Redesigning a minibinder against the flagellar export chaperone FlgN

The target was the flagellar export chaperone FlgN from Desulfobotulus sp.

Target sequence: MTLIAELVALYAEKNTCFERLLIILEKEGEVLKTGNVAPLWSMAEEKQAVAGGIMAIRERIVRAMEQAGRSLDMPTGTFRTDLLIQRLSHAEAADLEPYVLRTAALKQQVRAAADANLGYLR

Starting binder sequence: MLSEEEKDEIIIKILEIIRKMREVDERGAIFVLLYGGFSKNFKNKKDYFSEIFDDEDDEEDGEDYWEKLIENHPELVEELIKLIEKLQ

Predicted structure:
């Protein structure tokens, strides 16, 4: 598997995790509207599992870049997509771009859902 | 072992803390609610959702937001942590 094919697959997996997170947040919002707090504990556990998956995918991306000889020089505990793209050819960056843009859009939707849920708290 | 009623009471108190936080730090309240506010291992936790806030016009992006929340709102965070520990 080429480096760019692996990166595309990893970004697609990460985007699936963000999509799952958005689904959980939408369900959480419905629960918050009812005032029935019992489901919130299990939903928080689901969110943490999804968050753990996202972090694991970040680590896999860094390893894939290192194994291809394109180390990223990222500070510990951070992930910067701009540094990743700088280490790619123009053709590779173009192939990855739709997935990076989708990640950005999903992050905005997740933020909007979380903000809406905060508004439901009375 | 906690009963379901005891768990519900603790969750209600956690939501009250999130509401109090909303009045003084809306971004922090969003973060706590989004993160679950129910983490069992908060002491060793990295800010898993800092990427979600990276797109704001805030030059503090990329820092451990959980640590900043502890620094800025120590009493609310301490109370939150005590409640989370009870759900264990």
């Amino acid at each position: 598997m080429t480096l760019i094919a692996e990166l595309v697959a990893l970004y697609a997996e990460k985007n699936t995790c963000f999509e799952r997170l958005l689904i959980i947040l939408e369900k959480e919002g419905e629960v918050l509207k009812t005032g029935n707090v019992a489901p919130l504990w299990s939903m928080a556990e689901e969110k943490q599992a999804v968050a753990g998956g996202i972090m694991a995918i970040r680590e896999r991306i860094v390893r894939a870049m290192e194994q291809a000889g394109r180390s990223l020089d990222m500070p510990t505990g951070t992930f910067r997509t701009d540094l990743l793209i700088q280490r790619l050819s123009h053709a590779e960056a173009a192939d990855l771009e739709p997935y990076v843009l989708r990640t950005a859009a999903l992050k905005q939707q997740v933020r909007a859902a979380a903000d809406a849920n905060l508004g439901y708290l009375r | 072992m906690l009963s379901e009623e005891e768990k519900d009471e603790i969750i209600i108190k956690i939501l009250e803390i999130i509401r109090k936080m909303r009045e003084v730090d809306e971004r922090g309240a969003i973060f706590v609610l989004l993160y679950g506010g129910f983490s069992k291992n908060f002491k060793n936790k990295k800010d898993y959702f800092s990427e979600i806030f990276d797109d704001e016009d805030d030059e503090e992006d990329g820092e451990d937001y959980w640590e900043k929340l502890i620094e800025n709102h120590p009493e609310l965070v301490e109370e939150l942590i005590k409640l989370i520990e009870k759900l264990q």

All structures and effects on binding described here were predicted by computation, and none was measured in a laboratory.

The first variant made the change L15→A in the binder's first helix, where the leucine lay against target L40 and L121. Predicted affinity was far lower than for the starting design, which remained the parent. The variant could not be placed on the target with confidence, so it offered no new contacts to examine. Alanine was probably too short to fill the space beside those hydrophobic side chains.

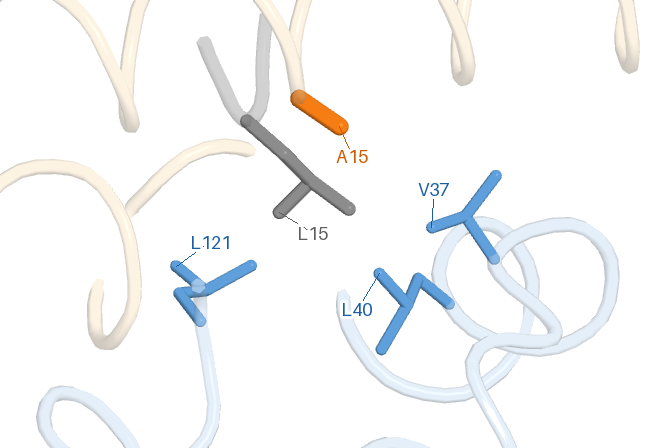
L15→A, with the old side chain in gray, the new one in orange, and target V37, L40 and L121 in blue. In every panel, a dashed line is a polar contact in that particular model; a bond that most other predictions lack is treated as absent in the text.

L33→H altered a residue in the binder's second helix that packed against target N117 and L118 and made a backbone hydrogen bond to target K47. This variant underperformed badly in silico, and no reliable bound arrangement emerged. A flat, polar imidazole ring was likely a poor substitute for leucine's branched hydrocarbon against target L118.

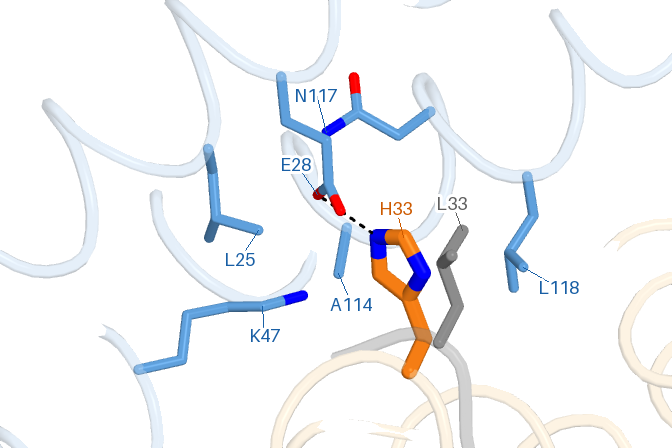
L33→H near target K47, N117 and L118.

L34→M + F38→Y paired two conservative changes. Binder L34 contacted target L25, V110 and A114 and made a backbone hydrogen bond to K47, while binder F38, in a loop, rested on target A44. The variant was about level with the parent by the score and was not kept. The methionine retained those contacts except the one with V110, and the tyrosine only grazed target A44, K47 and Q48. A flexible hydrophobic side chain apparently served in place of the leucine, and close packing on A44 seemed dispensable.

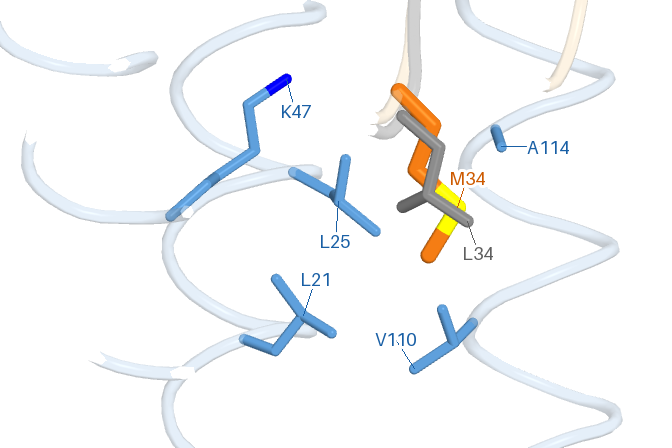
L34→M among target L21, L25, K47, V110 and A114.

In I11→L + K40→R, the binder's isoleucine had been nestled among target V37, L40 and W41, whereas its loop lysine had only brushed target Q48. The pair was predicted to weaken binding greatly. The modelled complex was too uncertain to yield contacts. Leucine branches farther from the backbone than isoleucine and may have fitted this patch poorly, although the effect could not be separated from that of the new arginine.

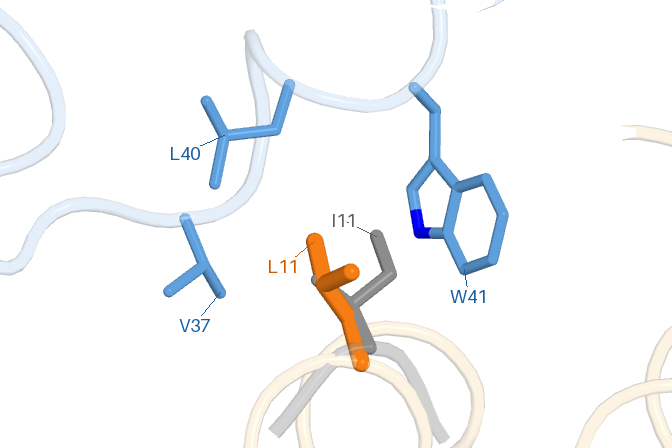
I11→L beside target V37, L40 and W41.

The next variant was R19→V + K45→Y. Binder R19 lay against target L121 and R122 and hydrogen-bonded to the backbone of R122; binder K45, in the third helix, had no consistent partner on the target. Together the changes were expected to hurt. Valine kept the packing but lost the hydrogen bond, and tyrosine reached target A51 and M55. Elsewhere, binder D47 gained a backbone hydrogen bond to target R58, and binder F49 left target A51. Either the shorter side chain at position 19 or crowding by the tyrosine could have been responsible.

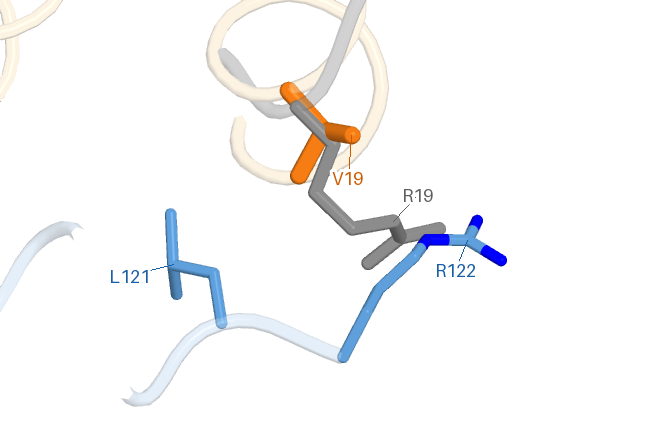
R19→V next to target L121 and R122.

E26→R reversed a charge in the binder's second helix, where the glutamate sat close to target D115, also negatively charged. The variant outperformed the starting design in silico and became the parent. Arginine formed a salt bridge with D115, hydrogen-bonded to its backbone and packed against target L118. Replacing a repulsion with a compatible polar partner probably explained the gain. It came despite the loss of binder R19's hydrogen bond to target R122, and of packing by binder I30 and F49 on target L118 and A51, respectively.

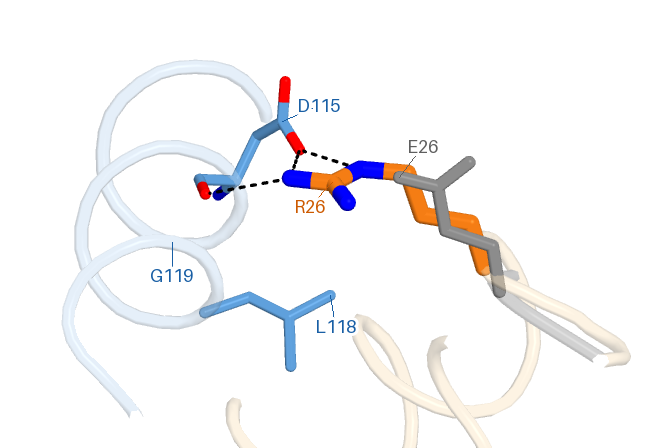
E26→R with target D115, L118 and G119.

R26→Y then replaced that arginine, with its links to target D115 and L118, by an uncharged aromatic residue. Predicted affinity was essentially unchanged, and the parent kept its arginine. Tyrosine hydrogen-bonded to D115 and packed against both target residues, while binder I30 lost touch with D115. The salt bridge thus appeared optional. What arginine and tyrosine shared was the absence of negative charge, a hydrogen bond donor and enough reach to cover L118.

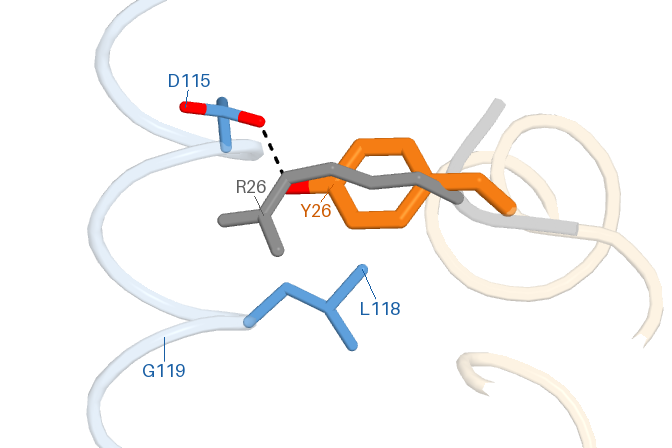
R26→Y with target D115, L118 and G119.

R22→G removed a side chain from the binder's first helix that hydrogen-bonded to the backbone of target L118 and L121 and also leaned on L118. The change was expected neither to help nor to hurt, and it was not carried forward. Glycine made no lasting contact; binder I11 gained packing on target W41, and binder L34 lost it on target V110. The arginine's hydrogen bonds may have been worth little because water can satisfy exposed backbone groups about as well.

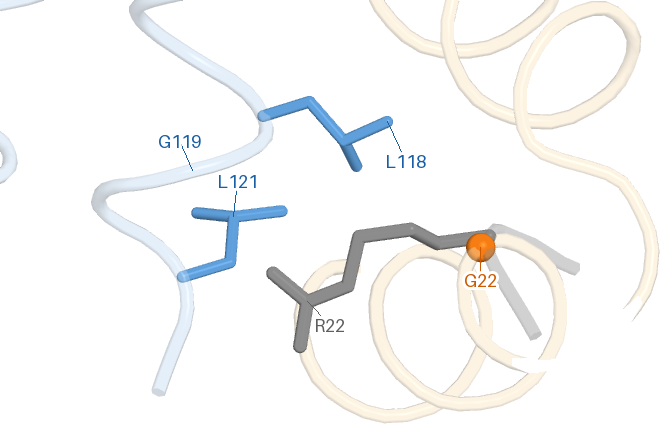
R22→G near target L118, G119 and L121.

A29→P + F53→H changed a binder alanine in the second helix, which touched target L118, and a phenylalanine in the third, which lay against target R111. By the score, the variant was far inferior to the parent. Proline still touched L118, but histidine left R111 and made only glancing contact with target R58. Binder R26 also lost its salt bridge, hydrogen bond and packing. Proline lacks the amide hydrogen that helical hydrogen bonding requires, so a distorted second helix was a plausible cause, though the histidine may have contributed.

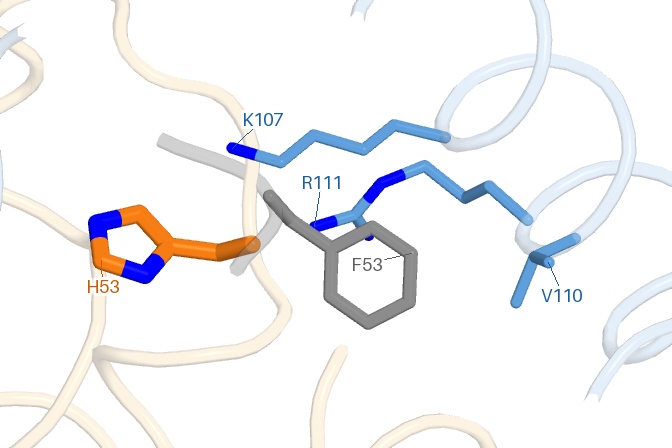
F53→H beside target K107, V110 and R111.

F53→L changed only the binder phenylalanine that rested on target R111. It performed about as well as the parent in silico and was not adopted. Leucine packed against target V110 and R111, and binder S39 picked up a contact with target Q48. An aromatic ring seemed unnecessary here, presumably because leucine could also lie along the hydrocarbon portion of the arginine.

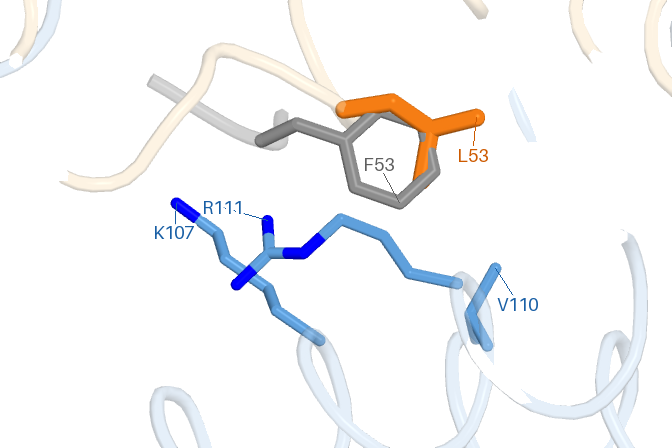
F53→L beside target K107, V110 and R111.

D8→F + I12→L altered two residues of the binder's first helix that both contacted target V37. Predicted affinity was lower than the parent's. Phenylalanine covered target V37 and A38, and leucine stayed on V37. Binder L15, R19 and F49 also gained contacts, with target V37, R122 and A51, respectively. These added contacts did not explain the decline, and neither change was examined alone.

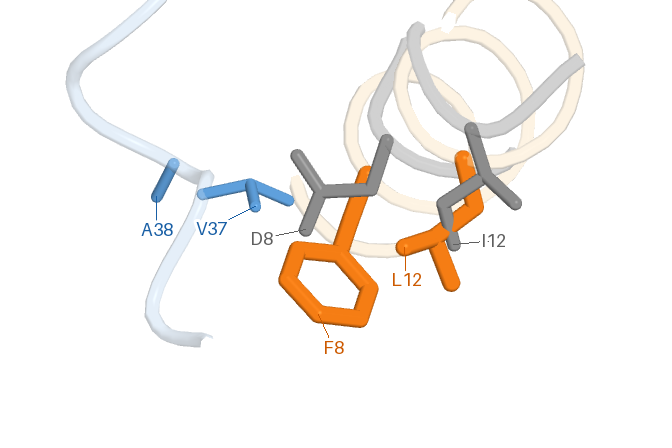
D8→F + I12→L near target V37 and A38.

L34→T + F53→Q put polar residues at two binder positions, the first packed against target L25, V110 and A114 and the second against target R111. The combination was predicted to weaken binding. Threonine only skimmed the leucine's former partners, and glutamine gave up R111 while making a backbone hydrogen bond to target R58. Among other shifts, binder R26 came away from target L118. Loss of hydrophobic packing was the likely cost, although its division between the two sites was unknown.

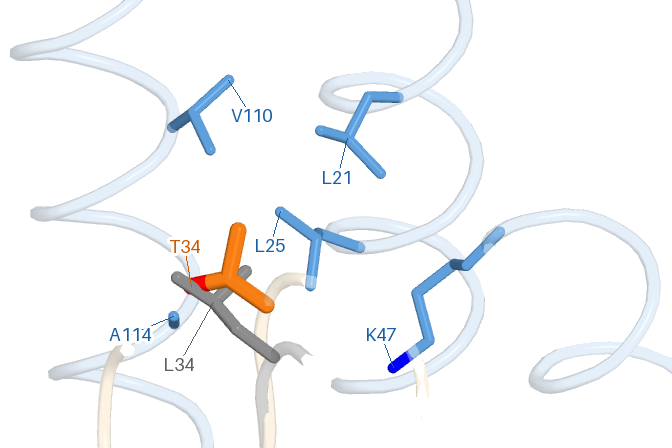
L34→T among target L21, L25, K47, V110 and A114.

E51→R + E56→T replaced two binder glutamates. In the parent, E51 lay against target R58 and F79, while E56, in a loop, had no regular contact. The score scarcely distinguished the variant from the parent, which was retained. The new arginine packed against target G77 and hydrogen-bonded to its backbone, and the threonine remained unengaged. Position 51 seemed able to accommodate either charge, perhaps because a long side chain could find another partner.

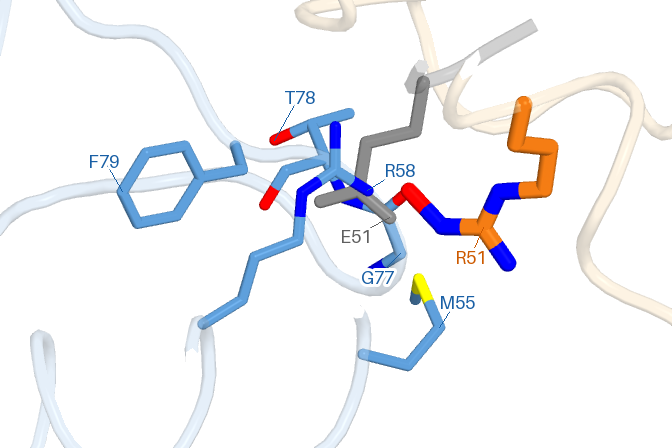
E51→R near target R58, G77 and F79.

I30→T + Y35→M made two changes in the binder's second helix. The isoleucine touched target D115, and the tyrosine had no stable contact with the target. This variant was superior by the score and became the parent, with R26 still in place. Threonine packed against target A114 and D115, and methionine lightly touched target Q48. Binder I11, R22 and Y48 gained packing on target W41, L121 and G52, respectively. A smaller, polar neighbor may have suited the charged D115 and let the helices settle more closely, but the credit belonged to the pair.

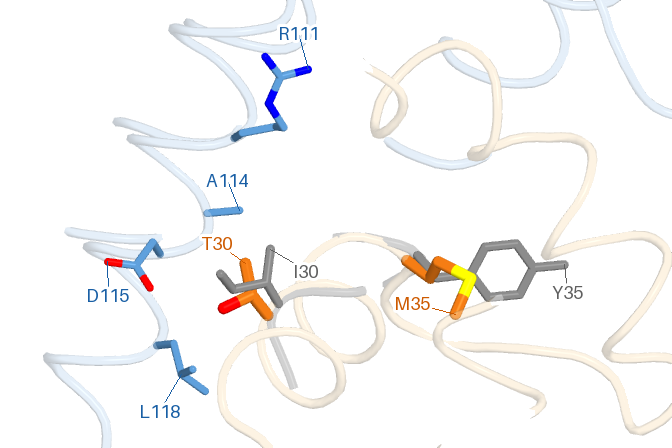
I30→T + Y35→M with target R111, A114, D115 and L118.

F53→D placed a negative charge where the binder's phenylalanine had packed against positively charged target R111. The variant underperformed the new parent in silico. Aspartate did form a salt bridge with R111, and binder D61 formed another with target R80, while binder R22 lost its packing on target L121. The ion pairs probably failed to repay the lost nonpolar contact and the cost of stripping water from a carboxylate. This reading agreed with the earlier tolerance of leucine.

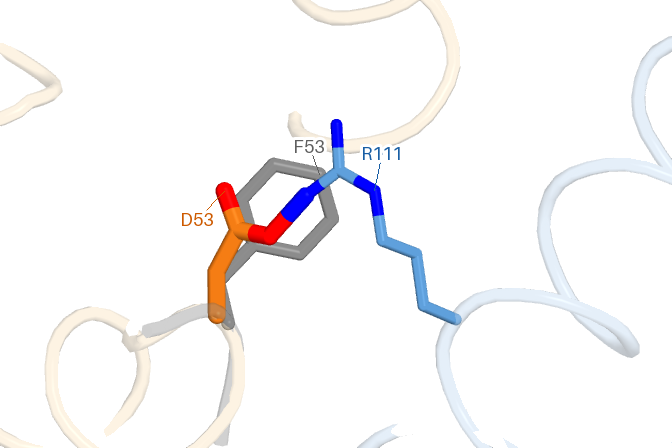
F53→D next to target R111.

L33→A + E56→P shortened the binder leucine that contacted target N117 and L118 and made a backbone hydrogen bond to target K47. It also replaced a loop glutamate that, in this parent, brushed target T81, V100, A104 and K107. The changes were expected to hurt and were not kept. Alanine preserved the backbone bond but lost the side-chain packing, and proline had no persistent contact. Binder R22 and I52 also came away from target L121 and V110, respectively. Given the earlier histidine result, loss of the leucine was the likelier cause, though proline could have constrained the loop unfavorably.

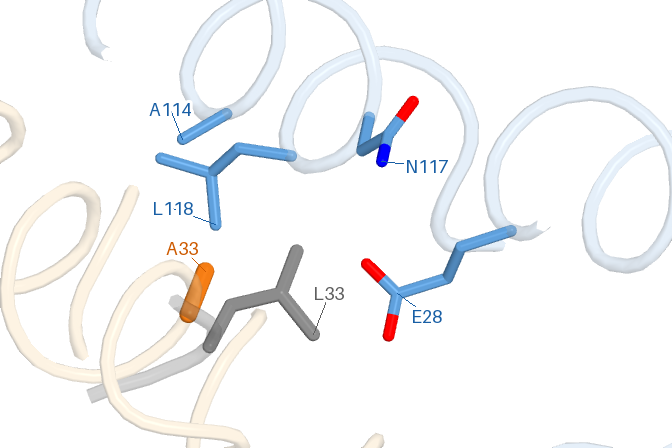
L33→A near target E28, A114, N117 and L118.

The best design overall carried E26→R + I30→T + Y35→M. Its predicted affinity was far higher than that of the starting design, and its interface was modelled with confidence.

Final binder sequence: MLSEEEKDEIIIKILEIIRKMREVDRRGATFVLLMGGFSKNFKNKKDYFSEIFDDEDDEEDGEDYWEKLIENHPELVEELIKLIEKLQ

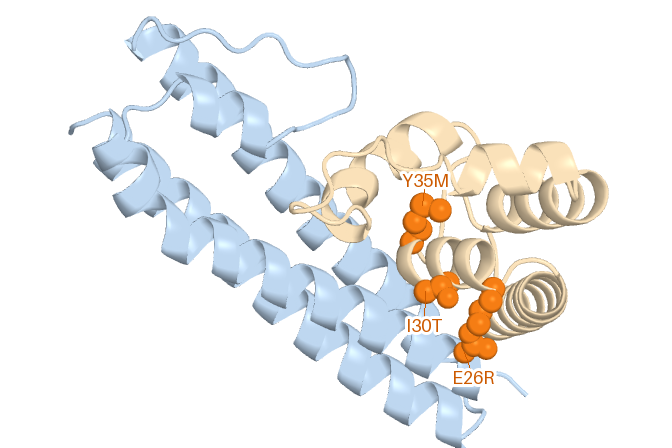
The final complex, with the target in pale blue, the binder in pale orange and the side chains that differ from the start as orange spheres.

Against FlgN, the predictions favored a binder built on well-fitted hydrophobic side chains. The clearest cases were binder L15, against target L121, and binder L33, against target N117 and L118. Position 53 accepted phenylalanine or leucine against target R111. Paired changes suggested, less firmly, keeping isoleucine at position 11 for target V37, L40 and W41, leucine or methionine at position 34 for target L25 and A114, and arginine at position 19 for the backbone of target R122. Binder Y48, F49 and I52 covered the surface around target A51 in the final model but were never varied.

Near target D115, the predictions favored arginine or tyrosine over glutamate at binder position 26, along with threonine at position 30 when accompanied by methionine at 35. Binder positions 22, 38 and 51 tolerated the replacements tried. The results argued against negative charge facing D115, small or polar residues at the hydrophobic anchors and, more tentatively, proline within the second helix. They also argued against trading nonpolar packing on target R111 for a salt bridge, or judging a variant simply by the contacts it added.